# Reading a minibinder interface, one variant at a time

The starting design is a minibinder of 63 residues whose three helices lie against a helical surface of the target, the Dedicator of cytokinesis TPR repeats region domain-containing protein from Rotaria magnacalcarata.

Target sequence: MFSVLLHLINVTLTKYVETTKSDLNMTAYCVKMLKQLEYFFKLIVRSRVLYAKWKNNADQNQFDQLVKSVLRSFTRVLTFSDDHASAAQGLILRLYPSVVLELLAPNVFNAVTLSEITALEFLAALPAKRLTPQKLRCLNDLARGLLIKIPESRRIILKVIVTDVSMLCNNFINEKQNSDDFRLSIVHQQSSSFLIDQKDRDHLNLCSKIVGHIMNQLFTRKVK

Starting binder: MSLIKFILAILKAIKEYLNSSDPEDDKSFKKKLSQILKIDDSDDDETKKMIRKLKKFIRKRLK

The two are predicted to dock like this:
Amino acid sequence: MFSVLLHLINVTLTKYVETTKSDLNMTAYCVKMLKQLEYFFKLIVRSRVLYAKWKNNADQNQFDQLVKSVLRSFTRVLTFSDDHASAAQGLILRLYPSVVLELLAPNVFNAVTLSEITALEFLAALPAKRLTPQKLRCLNDLARGLLIKIPESRRIILKVIVTDVSMLCNNFINEKQNSDDFRLSIVHQQSSSFLIDQKDRDHLNLCSKIVGHIMNQLFTRKVK
Amino acid sequence: MSLIKFILAILKAIKEYLNSSDPEDDKSFKKKLSQILKIDDSDDDETKKMIRKLKKFIRKRLK
């Protein structure tokens, strides 16, 4: 069961990657599949746990390669610069931490490998200028998850999260400085900054939460 | 803007800690955090509230 579902997910993502430019039907199909993906991964992982227990870890290499292919397809979708991909990219950013948790909690996938794919591939492919709330929520979910607790690779995932949050904070500062004079001349609501402050506060609150999660790990990691 | 500067100061201290192999890294890191906690900047009440919450969290961990 797990191999059939993983193959179907891989085929769908591969077709989407190959045909996304102007194919609105394939985009809609991919989005529908992504909305169900958390449920499919729960079934995949449960099926793998039972099969591995019954067959003494048989077919572990097949499972690993199929999962890697799915995770790397997520990364390929994130690299699209086309605005048509934003819906799929937003869904992937939302679902990715839960897929990681499903793989790690029952220990069906190598934690160091998953940390490397996440830190060096997935997080490296984050869109630079778009999907800021979705990126911050994804970083927060990873920072409070199980990956940051893996001693062998926690430094690399922590370094990448720190770098990404720092860049988002710096981008926010640069956008405010560059747009303030233009905004003041066009929008007469600059003194009433409640709407701007609220959106900015939500983003900064997420940054504060991420810092809190990182700090918890650094202090619990101390002297062991 | 004071909250962002506070967050960036903490992130810089964390980045230096993660890149260091010095045996006294924990002591230096805690010292830098203590210095960051002394930064007082207040533009509005909501920003002050977030800064206070984060300072309280860090002080609790420094014990």
């Amino acid at each position: 069961m797990f191999s059939v579902l993983l193959h179907l997910i891989n085929v769908t993502l591969t077709k989407y990657v190959e045909t996304t430019k102007s194919d609105l039907n394939m985009t809609a199909y991919c989005v529908k599949m992504l909305k169900q993906l958390e449920y499919f991964f729960k079934l995949i992982v449960r099926s793998r746990v039972l099969y591995a227990k019954w067959k003494n870890n048989a077919d572990q290499n097949q499972f690993d390669q199929l999962v890697k292919s799915v995770l790397r397809s997520f990364t390929r979708v994130l690299t699209f610069s086309d605005d048509h991909a934003s819906a799929a990219q937003g869904l992937i950013l939302r679902l990715y931490p839960s897929v990681v948790l499903e793989l790690l909690a029952p220990n069906v996938f190598n934690a160091v490998t998953l940390s490397e794919i996440t830190a060096l591939e997935f997080l490296a492919a984050l869109p630079a200028k778009r999907l800021t709330p979705q990126k911050l929520r994804c970083l927060n979910d990873l920072a409070r998850g199980l990956l940051i607790k893996i001693p062998e690779s926690r430094r690399i995932i922590l370094k990448v999260i720190v770098t990404d949050v720092s860049m988002l904070c710096n981008n926010f500062i640069n956008e405010k400085q560059n747009s303030d004079d233009f905004r003041l001349s066009i929008v007469h609501q600059q003194s009433s900054s409640f709407l701007i402050d609220q959106k900015d506060r939500d983003h900064l609150n997420l940054c504060s939460k991420i810092v809190g999660h990182i700090m918890n790990q650094l202090f619990t990691r101390k002297v062991k | 803007m004071s909250l962002i500067k506070f967050i960036l100061a903490i992130l810089k201290a964390i980045k230096e800690y993660l890149n260091s192999s010095d045996p006294e890294d924990d002591k230096s890191f805690k010292k830098k955090l203590s210095q960051i906690l002394k930064i007082d900047d207040s533009d509005d009440d909501e920003t002050k509230k977030m800064i206070r919450k984060l300072k309280k969290f860090i002080r609790k961990r420094l014990k």

The binder's first helix runs along a largely hydrophobic stretch that includes target V162, C169, I173, V211 and L218. Its second helix meets target M215 and F219, and its third reaches from target R201 to F219.

All structures here are computer models, and all binding effects are predicted from them, not measured. Substitutions are always in the binder, and each variant is built on and compared with the running best, initially the starting design.

## Variant 1

Problem: What is L11P+L62M likely to do to binding?

Solution: Likely diminish it greatly. The model finds no reliable placement for the binder. Originally, L11 nestles among target V162, V165, S166 and V211, and L62 touches F219. Proline disrupts helices, making L11P the likelier culprit.

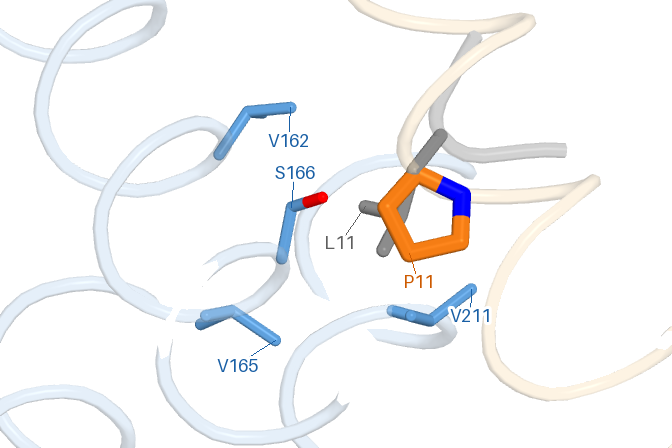
L11P beside target V162, V165, S166 and V211, with the old side chain gray, the new one orange and target residues blue. Here and below, any dashes link polar atoms that lie close in one sampled model; the discussion ignores those that don't recur across predictions.

## Variant 2

Problem: Does I4A+K30R represent a predicted improvement in binding?

Solution: Yes, and it becomes the running best. A4 gives up target F172 but keeps I173 and L204, while R30 meets F219 as lysine did. Binder K5 gains target I173 and binder I7 gains C169 and S208, although binder D44 loses its salt bridge to R201. The smaller alanine may let the first helix settle closer, but neither substitution is tested alone.

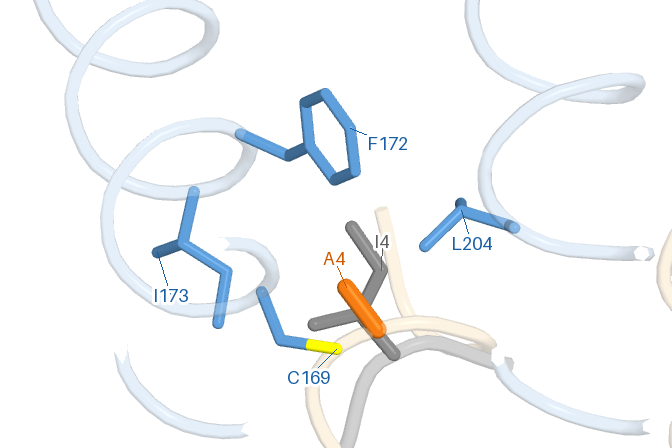
I4A with target C169, F172, I173 and L204.

## Variant 3

Problem: Is K5L+K15E+Y17R predicted to be harmful or helpful?

Solution: Harmful, apparently. L5 keeps target I173, and position 15 still only grazes V162 and T163. R17, however, loses the tyrosine's contact with target L218. Uncovering that hydrophobic side chain may be the cost, though the charge reversal at 15 could contribute.

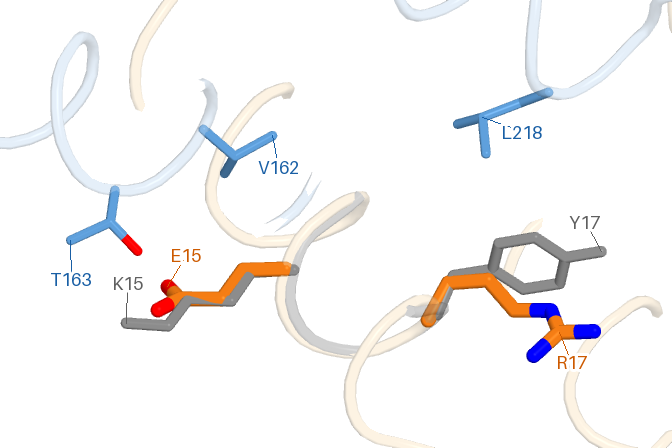
K15E and Y17R with target V162, T163 and L218.

## Variant 4

Problem: Might Y17V+N19S+R61D be expected to bind more poorly?

Solution: Yes, much poorer binding is expected. V17 trades target L218 for a backbone hydrogen bond to R155, and position 19 stays peripheral. D61 loses the arginine's hydrogen bond to target N216 and its contact with F219, probably because aspartate is too short.

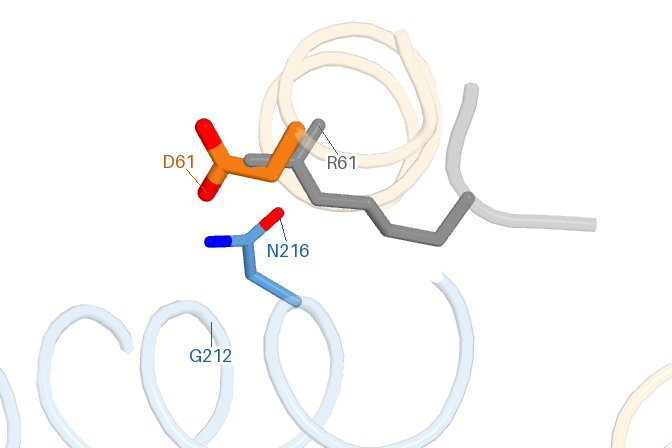
R61D near target G212 and N216, with the old binder laid onto the new pose.

## Variant 5

Problem: How would M1L+L11R+I14F change modelled engagement with the target?

Solution: It weakens engagement sharply, leaving no dependable pose. Beforehand, M1 touches target K176 and L204, and I14 meets I214, M215 and L218. L11R would push a charge among the target's valines, a plausible cause that leaves the other substitutions unjudged.

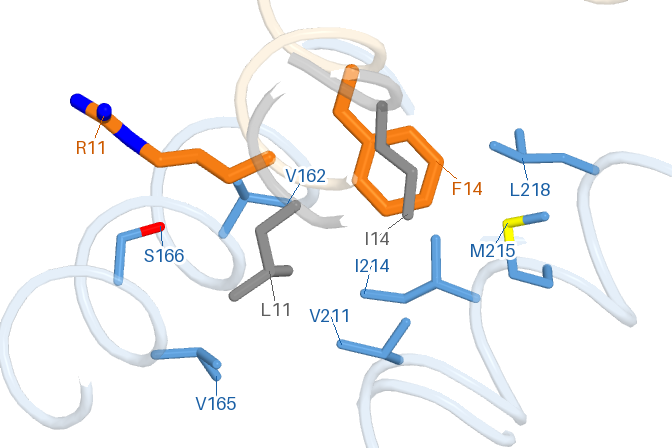
I14F and L11R with target V162, V165, S166, V211, I214, M215 and L218.

## Variant 6

Problem: Does R30Y+D44S affect predicted binding?

Solution: It seems to: binding weakens. Y30 still meets target F219, and neither residue at 44 holds a lasting contact. Elsewhere, binder F29 loses F219 while binder M50 gains S208 and V211. These mixed shifts offer no clear explanation.

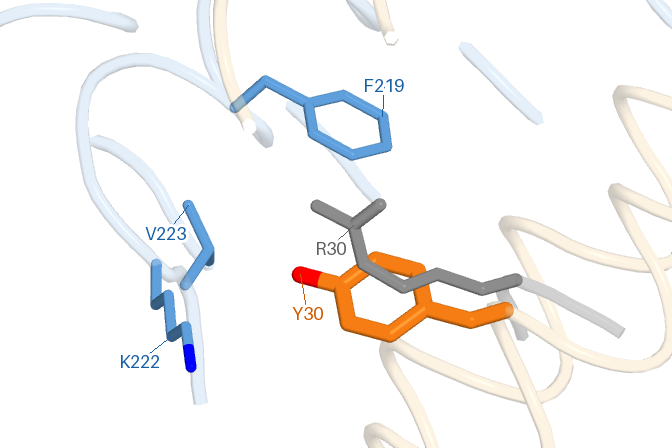
R30Y with target F219, K222 and V223.

## Variant 7

Problem: What is L33F+R61Y likely to do to binding?

Solution: Likely diminish it. Both new rings touch target F219, but F33 loses M215, Y61 loses the hydrogen bond to N216, and binder F29 leaves L218 and F219. As with aspartate at 61, the missing hydrogen bond may matter.

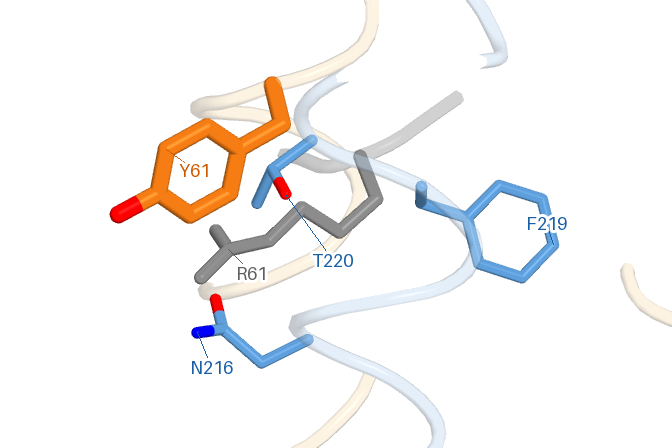
R61Y near target N216, F219 and T220, with the old binder laid onto the new pose.

## Variant 8

Problem: Does L8D+D44E+F57W represent a predicted improvement?

Solution: No; binding comes out about the same, so the running best stands. D8 gives up target C169 and N170 but hydrogen-bonds to S166 and touches I173, suggesting that this partly polar spot accepts either chemistry. W57 keeps the phenylalanine's partners, target G212, M215 and N216, and position 44 remains unengaged.

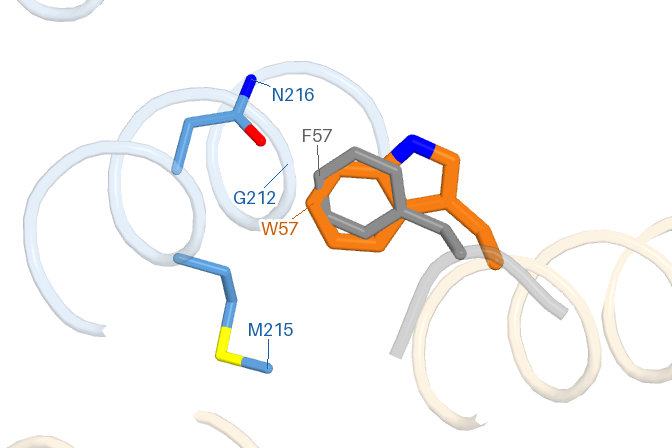
F57W with target G212, M215 and N216.

## Variant 9

Problem: Is K5R+I7R predicted to be harmful or helpful?

Solution: Very harmful, apparently, and no convincing pose emerges. K5R is a conservative change beside target I173. I7R brings a long, charged side chain to where isoleucine fits against target C169, C207 and S208, so it is the stronger suspect.

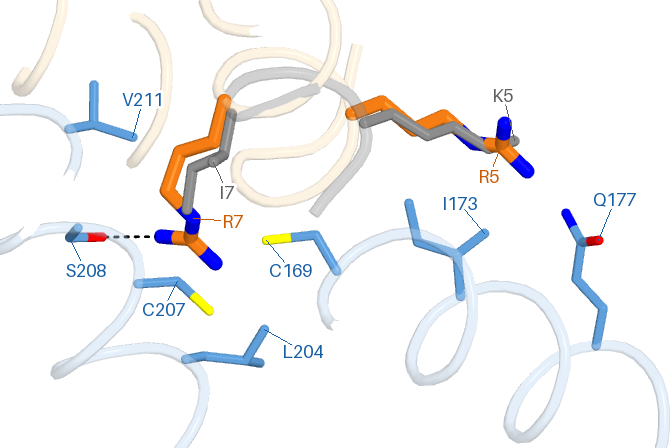
I7R and K5R with target C169, I173, L204, C207, S208 and V211.

## Variant 10

Problem: Might M1Y+L3F be expected to bind more poorly?

Solution: Yes, far more poorly. Where methionine rests against target K176 and L204, Y1 only brushes I173 and K176. F3 keeps L204, and binder F29 loses F219. The helix tip may accommodate aromatic bulk badly, but the contacts hardly explain so large a drop.

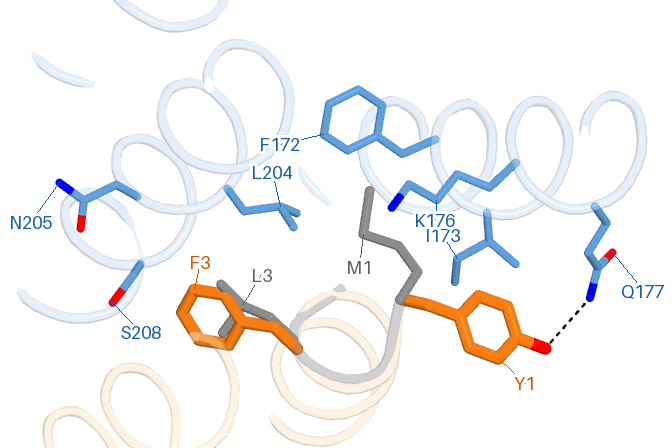
M1Y and L3F with target F172, I173, K176 and L204.

## Variant 11

Problem: How would M1R+I7M+L33T change modelled engagement?

Solution: It leaves engagement about the same, and the running best stands. R1 has no lasting contact, and T33 largely withdraws from target M215 and F219. Flexible, nonpolar M7 keeps the isoleucine's partners and adds target V211, perhaps offsetting those losses.

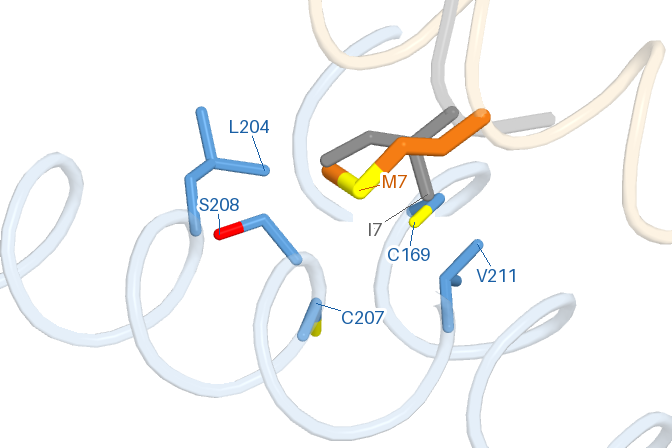
I7M with target C169, L204, C207, S208 and V211.

## Variant 12

Problem: Does I14F+K15S+R61K affect predicted binding?

Solution: It seems to: binding improves, and this becomes the running best. F14 keeps target I214, M215 and L218 and reaches V162 and V211 too, apparently filling the hydrophobic space better. K61 preserves the N216 hydrogen bond and F219 contact while adding M215, and S15 stays marginal. The credit belongs to the set. Phenylalanine's fit here also points toward L11R as the trouble in variant 5.

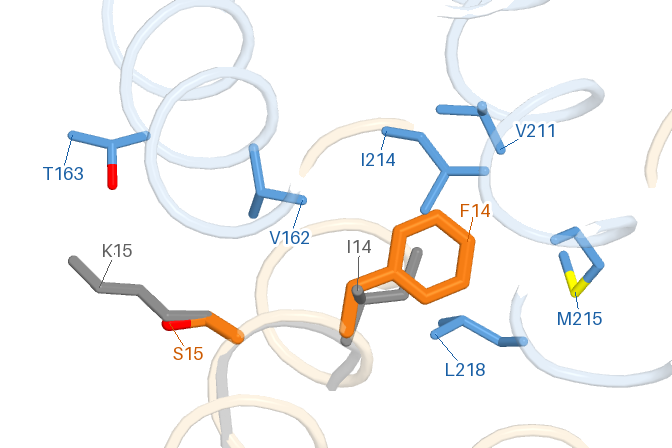
I14F and K15S with target V162, T163, V211, I214, M215 and L218.

## Variant 13

Problem: What is I7M+F57A likely to do to binding?

Solution: Likely little, and neither substitution is kept. M7 adds target L204 and V211, while A57 loses G212 and scarcely reaches M215. Either the ring at 57 is dispensable or methionine compensates.

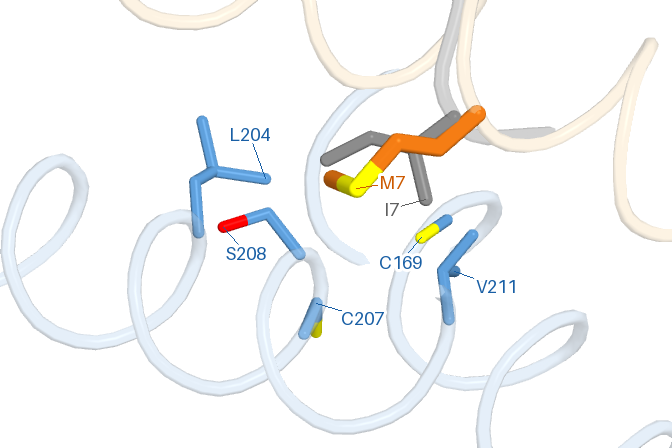
I7M with target C169, L204, C207, S208 and V211.

## Variant 14

Problem: Does F14L+M50F represent a predicted improvement?

Solution: No, a large regression. L14 keeps target I214 and M215 but loses V162, V211 and L218, while position 50 shifts from target N205 to S208. This fits a preference for a ring at 14, although M50F may share the blame.

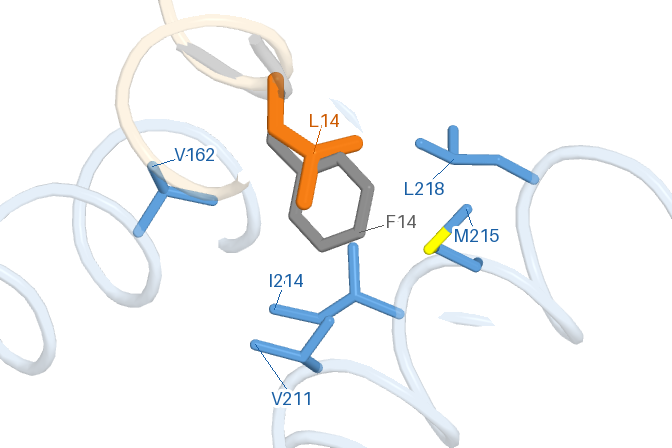
F14L with target V162, V211, I214, M215 and L218.

## Variant 15

Problem: Is K5R+E46D+K60R predicted to be harmful or helpful?

Solution: Neither, apparently, so the running best stands. Each substitution preserves charge. R5 keeps target I173, D46 turns a contact with R201 into a salt bridge, and position 60 remains unengaged. Tolerance of K5R here further implicates I7R in variant 9.

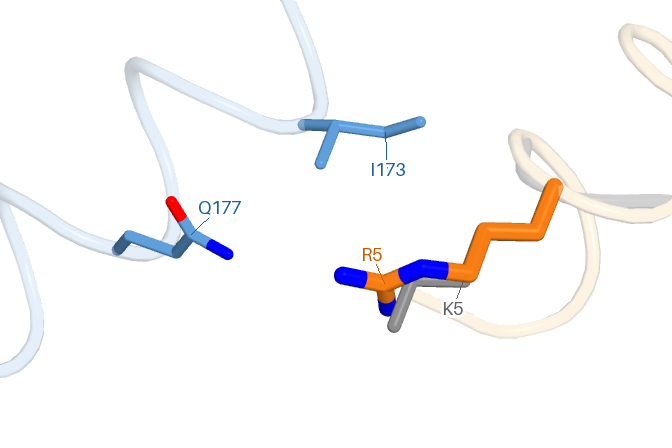
K5R with target I173 and Q177.

## The final design

The overall best is variant 12, carrying I4A+K30R+I14F+K15S+R61K. It is predicted to bind far better than the start, with a confidently modelled interface.

Final binder: MSLAKFILAILKAFSEYLNSSDPEDDKSFRKKLSQILKIDDSDDDETKKMIRKLKKFIRKKLK

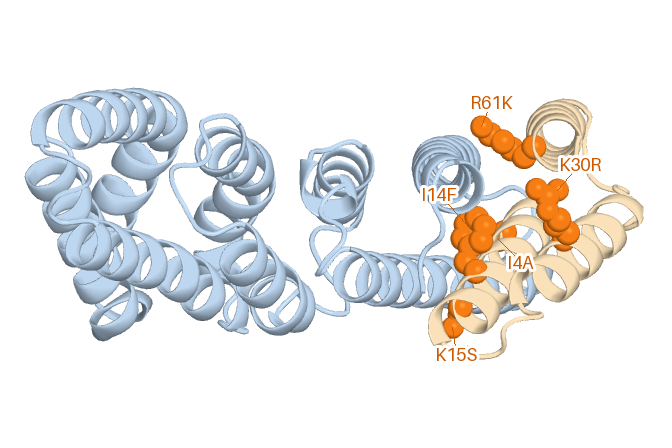
The whole final complex, with the target pale blue, the binder pale orange and side chains that differ from the start as orange spheres.

## What this target wants

The predictions favor a hydrophobic first helix: isoleucine or methionine at binder position 7 against target C169 and C207, leucine at 11 among the target's valines, phenylalanine at 14 spanning V162 to L218, and tyrosine at 17 covering L218. Small alanine suits position 4.

Around target F219, they favor long, basic side chains: arginine at binder position 30, and lysine or arginine at 61, where it can hydrogen-bond to target N216. Binder positions 8 and 57 look more permissive, and salt bridges to target R201 bring no evident gain.

The models argue against proline or arginine at 11, arginine at 7, leucine at 14, paired aromatics at 1 and 3, and losing the hydrogen bond at 61. Because every variant combines substitutions, each of these preferences remains an inference.